Student: A phenylalanine in a loop marks this site on dynein axonemal light chain 1 from Cyclorrhapha flies.

The target sequence is: MSKATTIKEALKRWEEREQQNSLVAKSIDLQFQWPPIEKMDATLGTLVQCERISLSTNMIEKIFGLSGMKCLKVLSLSRNYIKQISGLEAVAETLEELWLSYNLIEKIKGLTGLKCLKVLYISNNLIKDWSEFNRLAEIESLEDLVVVGNPLSEGLDEPTWRAECIKRLPTIRKLDGEPVVLNEEPQL

The starting minibinder, of 89 residues, is: MKKELERILEIYQDFLRLKYAGIITARKAQELLDQHRETASKIPDNPRAEFMGGGIDIVFSMYAKGRFPIISDNDLEVFLREFKEFVNE

Folding the sequences together gives this model.
């Protein structure tokens, strides 16, 4: 079938469409390439001023090539085929928002080094163990979590699901799109 | 195939119109999902059509279940652009 689109090819298409130089761009859109991107590579590391990049809706299996992205704050990898969270170490000091919804992730251990992470969207993955979920508590900066649609929630009604998540992550402020108000006194 | 792709584009544009007007509901998203699936079932095997149709199916399925916020507006706009290009090839 068709040869996968490389990061370099996707960037060239983006530059031509947007009339912008990717090397100085702060926000870059590489979503939904055809043929789909299958591999992240070191070309991403040339994007030293990039603060936000989306690679959502491709066929990426491995997170790779982020070394050199010194300003990266927002990374979207939603709707790919990622099984393992790895390769984020180079951006751990800057990354604030990570989208991983609609992947194949079972283990989230690789997230615990992301000490600046505030927003994590990881819905519709394969997380089935509460022991993996509990690791999110190690990310003390985490404020906004979307995690619905994982096997963890099977057999639980919504109020029970929500209570189980909040019990384990008492400091988050938003869960599955709805504010968490446990740490405030009733106004009445 | 092109007729079916044009219909799917219309369904997706209807979704975006309702979403940006602030009146998209889970029930309406379910109706659009059903229309999408019926139309998509008539397309002969085509890997690109399956890839793009699967993306649309996910969008409608999320809204039909009341899931929030799983897809950025930027992603929806990029998806519209890419699908239009496919339909017009």
């Amino acid at each position: 079938m068709s040869k996968a689109t490389t990061i370099k090819e996707a960037l060239k298409r983006w530059e031509e469409r947007e009339q912008q130089n990717s090397l100085v761009a702060k926000s870059i859109d590489l979503q939904f390439q055809w043929p789909p991107i299958e591999k992240m590579d070191a070309t991403l590391g040339t994007l030293v001023q990039c603060e936000r990049i989306s690679l959502s809706t491709n066929m990426i299996e491995k997170i790779f090539g982020l070394s050199g992205m010194k300003c990266l704050k927002v990374l979207s990898l939603s709707r790919n085929y990622i099984k393992q969270i790895s390769g984020l170490e180079a951006v751990a000091e800057t990354l604030e928002e990570l989208w991983l919804s609609y992947n194949l992730i079972e283990k989230i251990k690789g997230l615990t080094g992301l000490k600046c992470l505030k927003v994590l969207y990881i819905s519709n993955n394969l997380i089935k163990d509460w022991s993996e979920f509990n690791r999110l508590a190690e990310i003390e900066s985490l404020e906004d979590l979307v995690v619905v649609g994982n096997p963890l929630s099977e057999g639980l009604d919504e109020p029970t699901w929500r209570a189980e998540c909040i019990k384990r992550l008492p400091t988050i402020r938003k869960l599955d799109g709805e504010p968490v108000v446990l740490n405030e006194e009733p106004q009445l | 195939m092109k007729k079916e792709l044009e219909r799917i584009l219309e369904i997706y544009q209807d979704f975006l119109r309702l979403k940006y007007a602030g009146i998209i509901t889970a029930r309406k998203a379910q109706e659009l999902l059903d229309q999408h699936r019926e139309t998509a079932s008539k397309i002969p095997d085509n890997p690109r059509a399956e890839f793009m149709g699967g993306g649309i199916d996910i969008v409608f399925s999320m809204y039909a279940k009341g899931r929030f916020p799983i897809i950025s507006d930027n992603d929806l706009e990029v998806f519209l652009r890419e699908f239009k290009e496919f339909v017009n090839e």

Tutor: That is the target's F32, which meets binder helices 3 and 4. All structures and binding outcomes here are computed predictions, not measurements. Each candidate is compared with the reference, the best design so far.

Student: Binder E82, in helix 4, rests against target F32. Tell me what E82Y does to affinity.

Tutor: Lowers it, in the prediction. The tyrosine keeps that contact and hydrogen-bonds to target R17 and Q33, but binder N74 loses its hydrogen bonds to target Q31 and R52. Accommodating the ring may shift the helix.

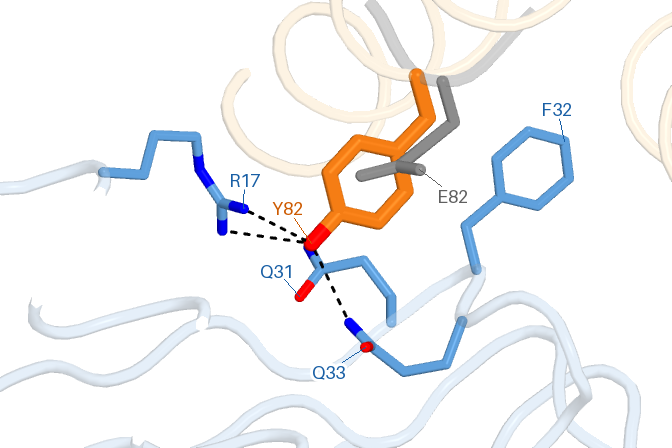
E82Y beside target R17, F32 and Q33, with the old side chain gray, the new one orange and target residues blue. Here and below, any dashes link polar atoms that lie close in one sampled model; a bond that most other predictions lack is treated as absent in the text.

Student: Binder F51, in helix 3, touches target F32, W34, P36, T57 and M59. Suppose F51L is introduced. What happens to binding?

Tutor: It is predicted to weaken greatly, and the binder can no longer be placed reliably. Leucine probably cannot fill the space that the broad ring occupies.

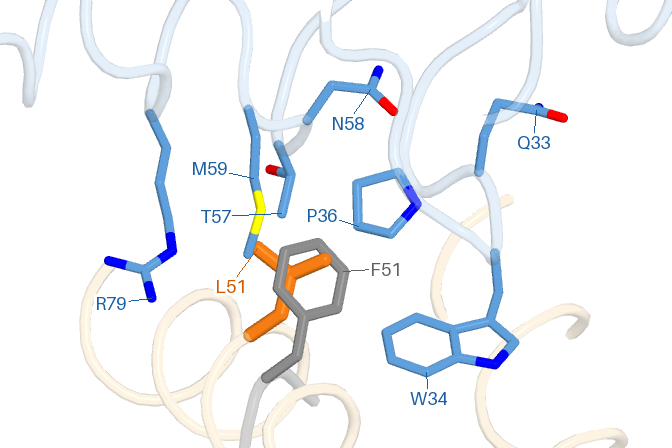
F51L among target W34, P36, T57 and M59.

Student: F68, in the binder's loop, lies against target G177. Does F68T reduce binding?

Tutor: Yes, predicted binding falls. Threonine makes no lasting contact, likely because it is too short to reach.

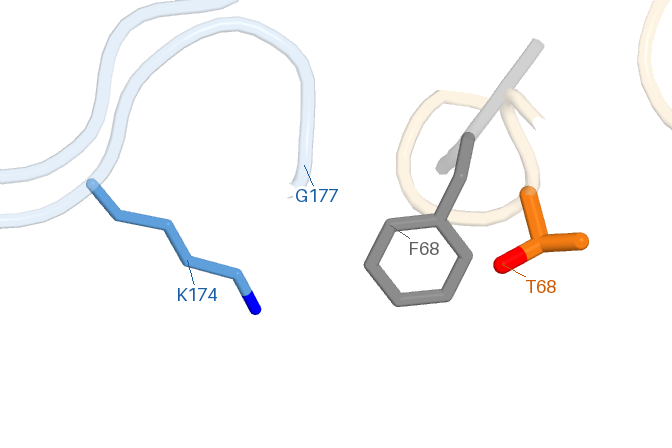
F68T with target K174 and G177.

Student: Neighbouring P69 only grazes target W99, Y121 and G177. What does P69F do to affinity?

Tutor: Raises it, as modelled, so this candidate becomes the reference. The ring settles against target V146, D176 and G177, probably covering surface that proline leaves open.

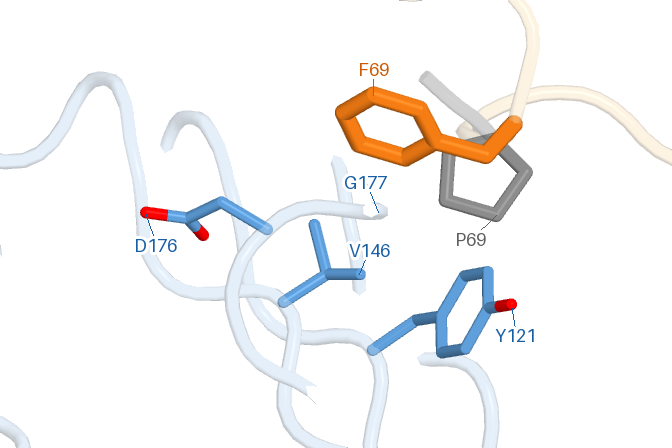
P69F with target Y121, V146, D176 and G177.

Student: Binder G55, in helix 3, has no stable contact. Suppose we introduce G55Y.

Tutor: Binding is expected to improve greatly, and Y55 joins F69 in the reference. The tyrosine meets target F32, as binder D75 and V78 now do, while M52 lets go. The ring plausibly fills a gap left by glycine.

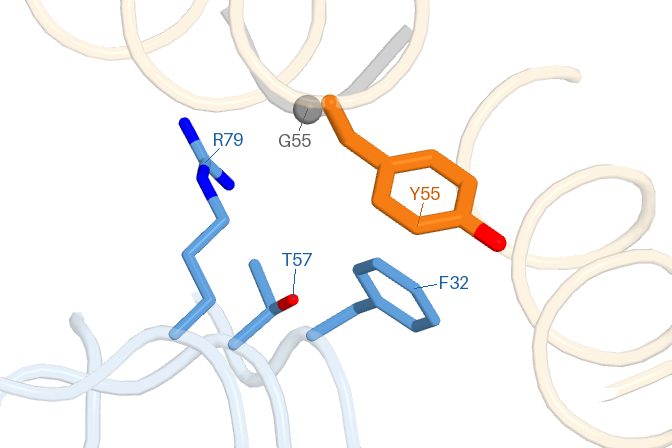
G55Y with target F32, T57 and R79.

Student: With Y55 now against target F32, does Y55F reduce binding?

Tutor: No, predicted binding holds. Phenylalanine makes the same contact, suggesting that the hydroxyl adds little. A tie leaves the reference as it is.

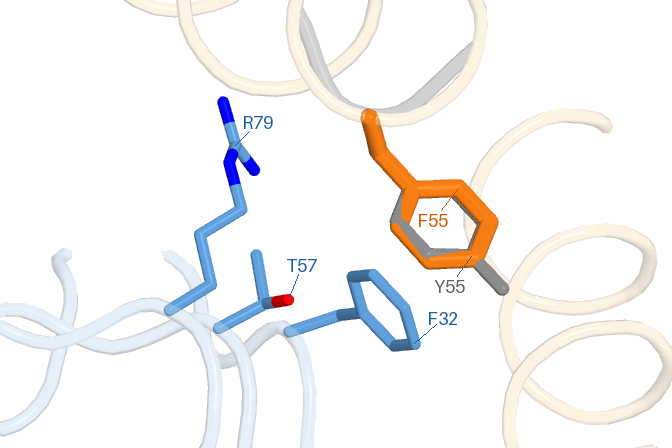
Y55F with target F32, T57 and R79.

Student: Binder F69 covers target V146, D176 and G177. Tell me what F69Y does to affinity.

Tutor: Leaves it about unchanged in the model. Tyrosine keeps those contacts and hydrogen-bonds to the backbone of D176, which may only repay the cost of taking its hydroxyl out of water.

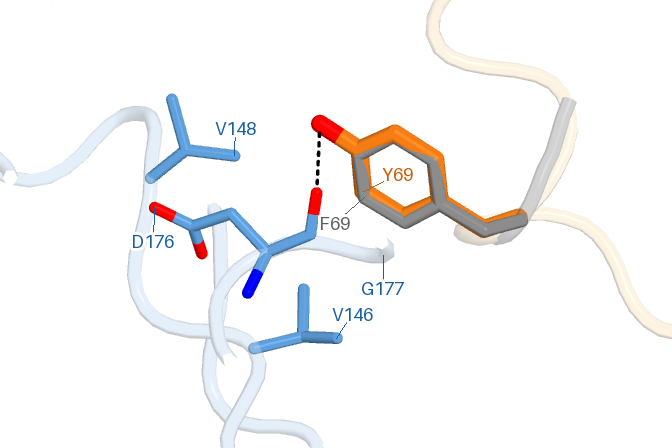
F69Y with target V146, D176 and G177.

Student: R67, in the binder's loop, leans on target V148. What would happen with R67K?

Tutor: Little change in binding is predicted. Lysine also reaches V148, presumably because either side chain offers a long hydrocarbon stem.

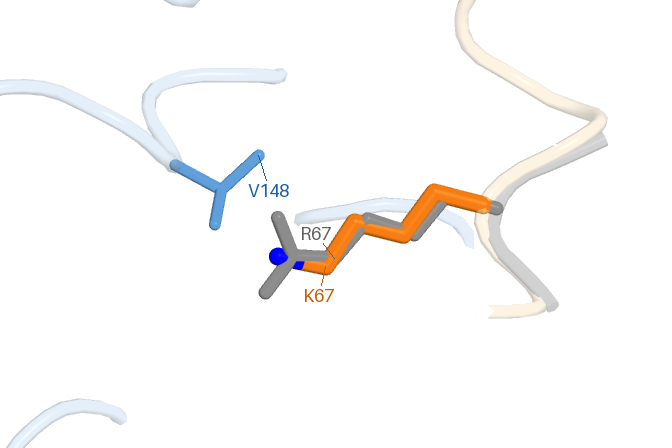
R67K beside target V148.

Student: Binder F79, in helix 4, touches target F32. Does F79M reduce binding?

Tutor: No, modelled binding holds. Methionine preserves the contact, so a flexible nonpolar chain seems sufficient here.

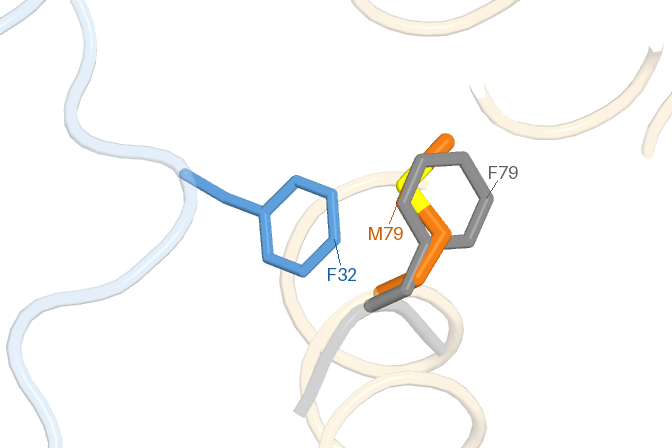
F79M beside target F32.

Student: Back to binder Y55, against target F32. Suppose Y55I is introduced.

Tutor: Predicted binding weakens sharply. Isoleucine touches target F32 and T57, but binder F51 loses its contact with F32 and its backbone hydrogen bond to target R79. Branching close to the backbone may crowd the site and displace F51.

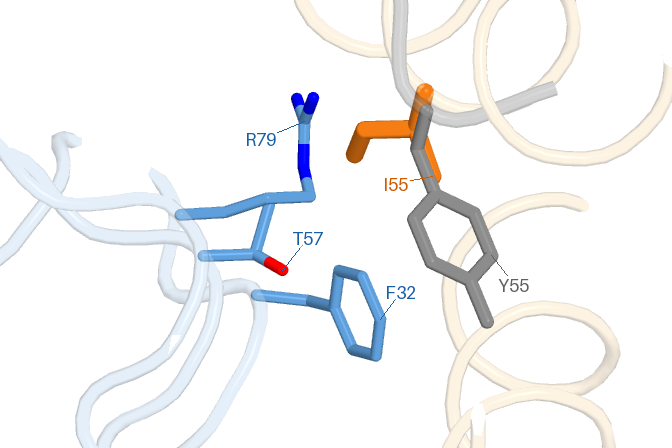
Y55I with target F32, T57 and R79.

Student: Binder E82 still rests on target F32. What does E82V do to affinity?

Tutor: Leaves it much the same, as computed. Valine keeps the contact, so the charge appears dispensable, and tyrosine's earlier trouble may lie in its bulk.

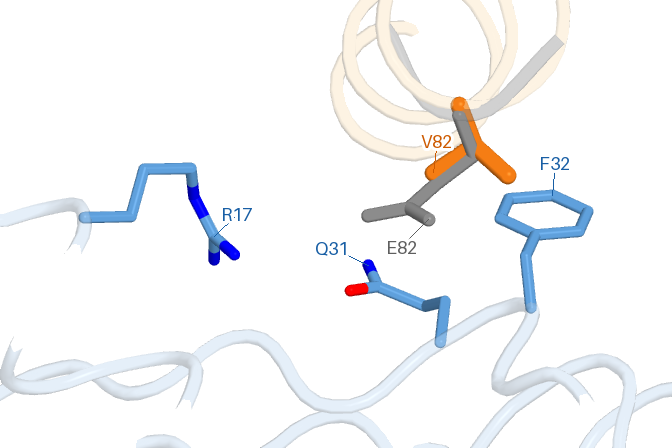
E82V with target R17, Q31 and F32.

Student: Does Y55M, replacing the binder's tyrosine on target F32, reduce binding?

Tutor: Yes, the prediction is weaker binding. Methionine reaches target F32 and R79, but a flexible chain probably fills this space less well than a flat ring.

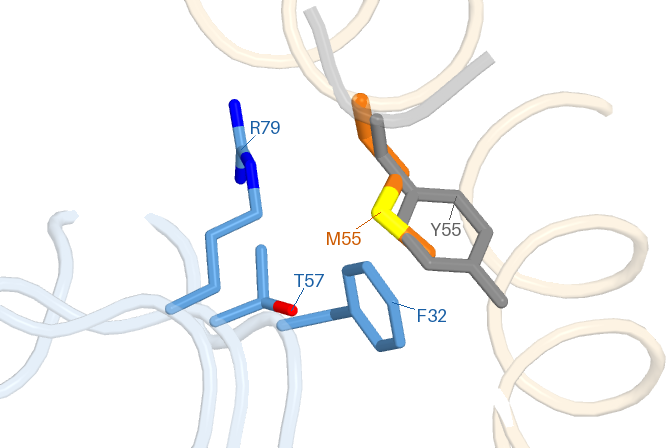
Y55M with target F32, T57 and R79.

Student: Binder R81, in helix 4, touches target R17, bringing positive charges together. Tell me what R81N does to affinity.

Tutor: Leaves it roughly unchanged in the prediction. Asparagine has no persistent contact, so relief from repulsion may be offset by lost packing.

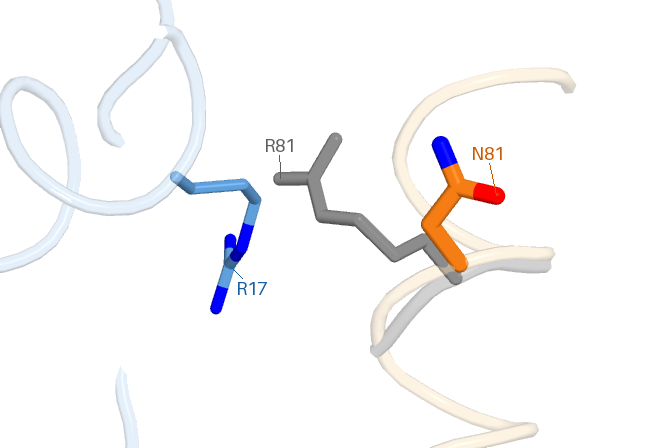
R81N beside target R17.

Student: In the reference, binder M62 in helix 3 just brushes target Y102. Suppose we introduce M62A.

Tutor: Binding is predicted to improve, and A62 enters the reference. Alanine hardly touches Y102 either, but binder I70 now lies against it. Trimming the methionine may let the loop sit closer.

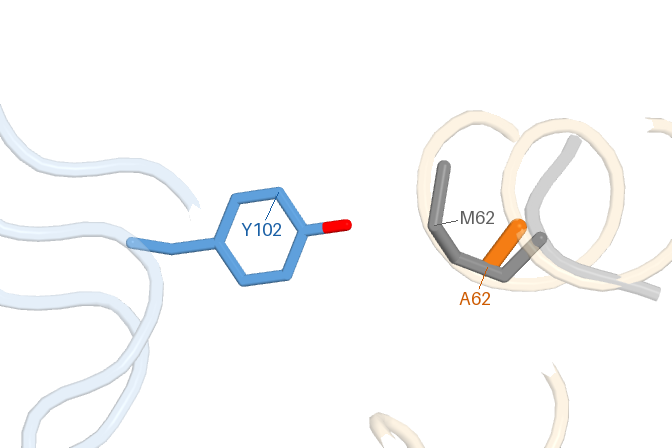
M62A beside target Y102.

Student: Binder R81 remains against target R17. Does R81Q reduce binding?

Tutor: No, computed binding holds. Glutamine only skims R17, which forms a salt bridge with binder E82. Among other shifts, binder F51 loses its backbone hydrogen bond to target R79, so gains and losses may cancel.

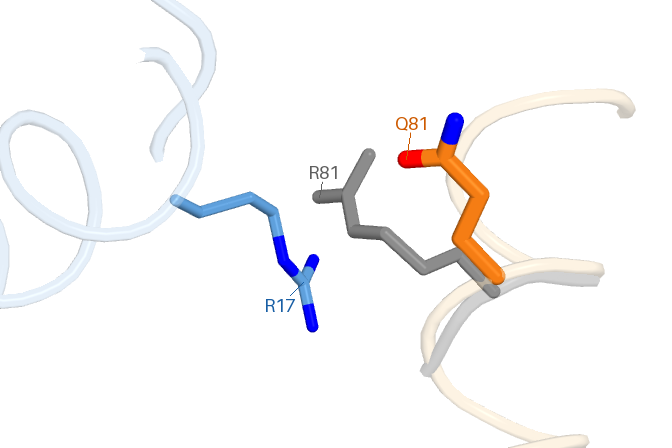
R81Q beside target R17.

Student: Binder Y55 still meets target F32. With A62 in place, what does Y55F do to affinity?

Tutor: Leaves it about the same, as modelled. The ring stays on F32, while binder D75 leaves that residue and binder N74 gains a hydrogen bond to target D29. Again the hydroxyl seems optional.

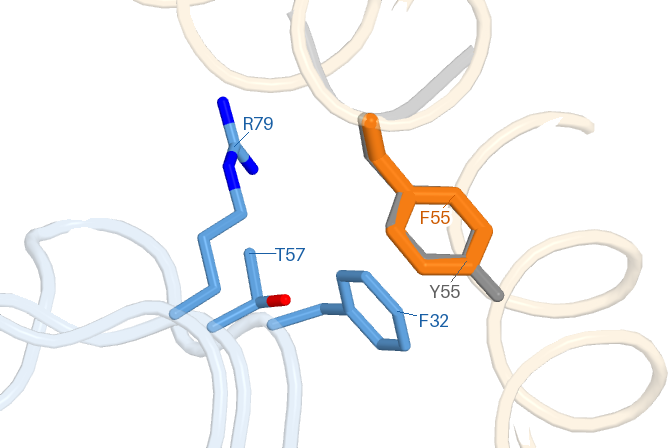
Y55F with target F32, T57 and R79.

Student: Which candidate ranks highest overall?

Tutor: The one carrying G55Y, M62A and P69F. It has a confidently modelled interface and is predicted to bind far better than the start.

Its sequence is: MKKELERILEIYQDFLRLKYAGIITARKAQELLDQHRETASKIPDNPRAEFMGGYIDIVFSAYAKGRFFIISDNDLEVFLREFKEFVNE

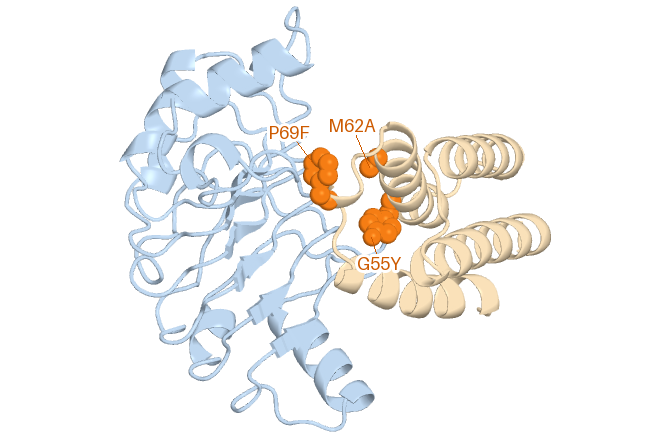
The whole final complex, with the target pale blue, the binder pale orange and the side chains changed by G55Y, M62A and P69F as orange spheres.

Student: What does this target want from a binder?

Tutor: The predictions favor aromatic rings around target F32: phenylalanine at binder position 51, reaching across to target W34 and M59, and tyrosine or phenylalanine at 55. They favor either ring at 69, over target V146, D176 and G177, and a small alanine at 62, near target Y102. Binder N74 and D75 supply hydrogen bonds to target Q31, R52 and S56, though no edit tests them directly.

Binder positions 67, 79 and 81 tolerate the replacements tried, and 82 accepts valine. The predictions disfavor leucine at 51, tyrosine at 82, and glycine, isoleucine or methionine at 55. Threonine at 68 also fares worse, at least while proline occupies 69.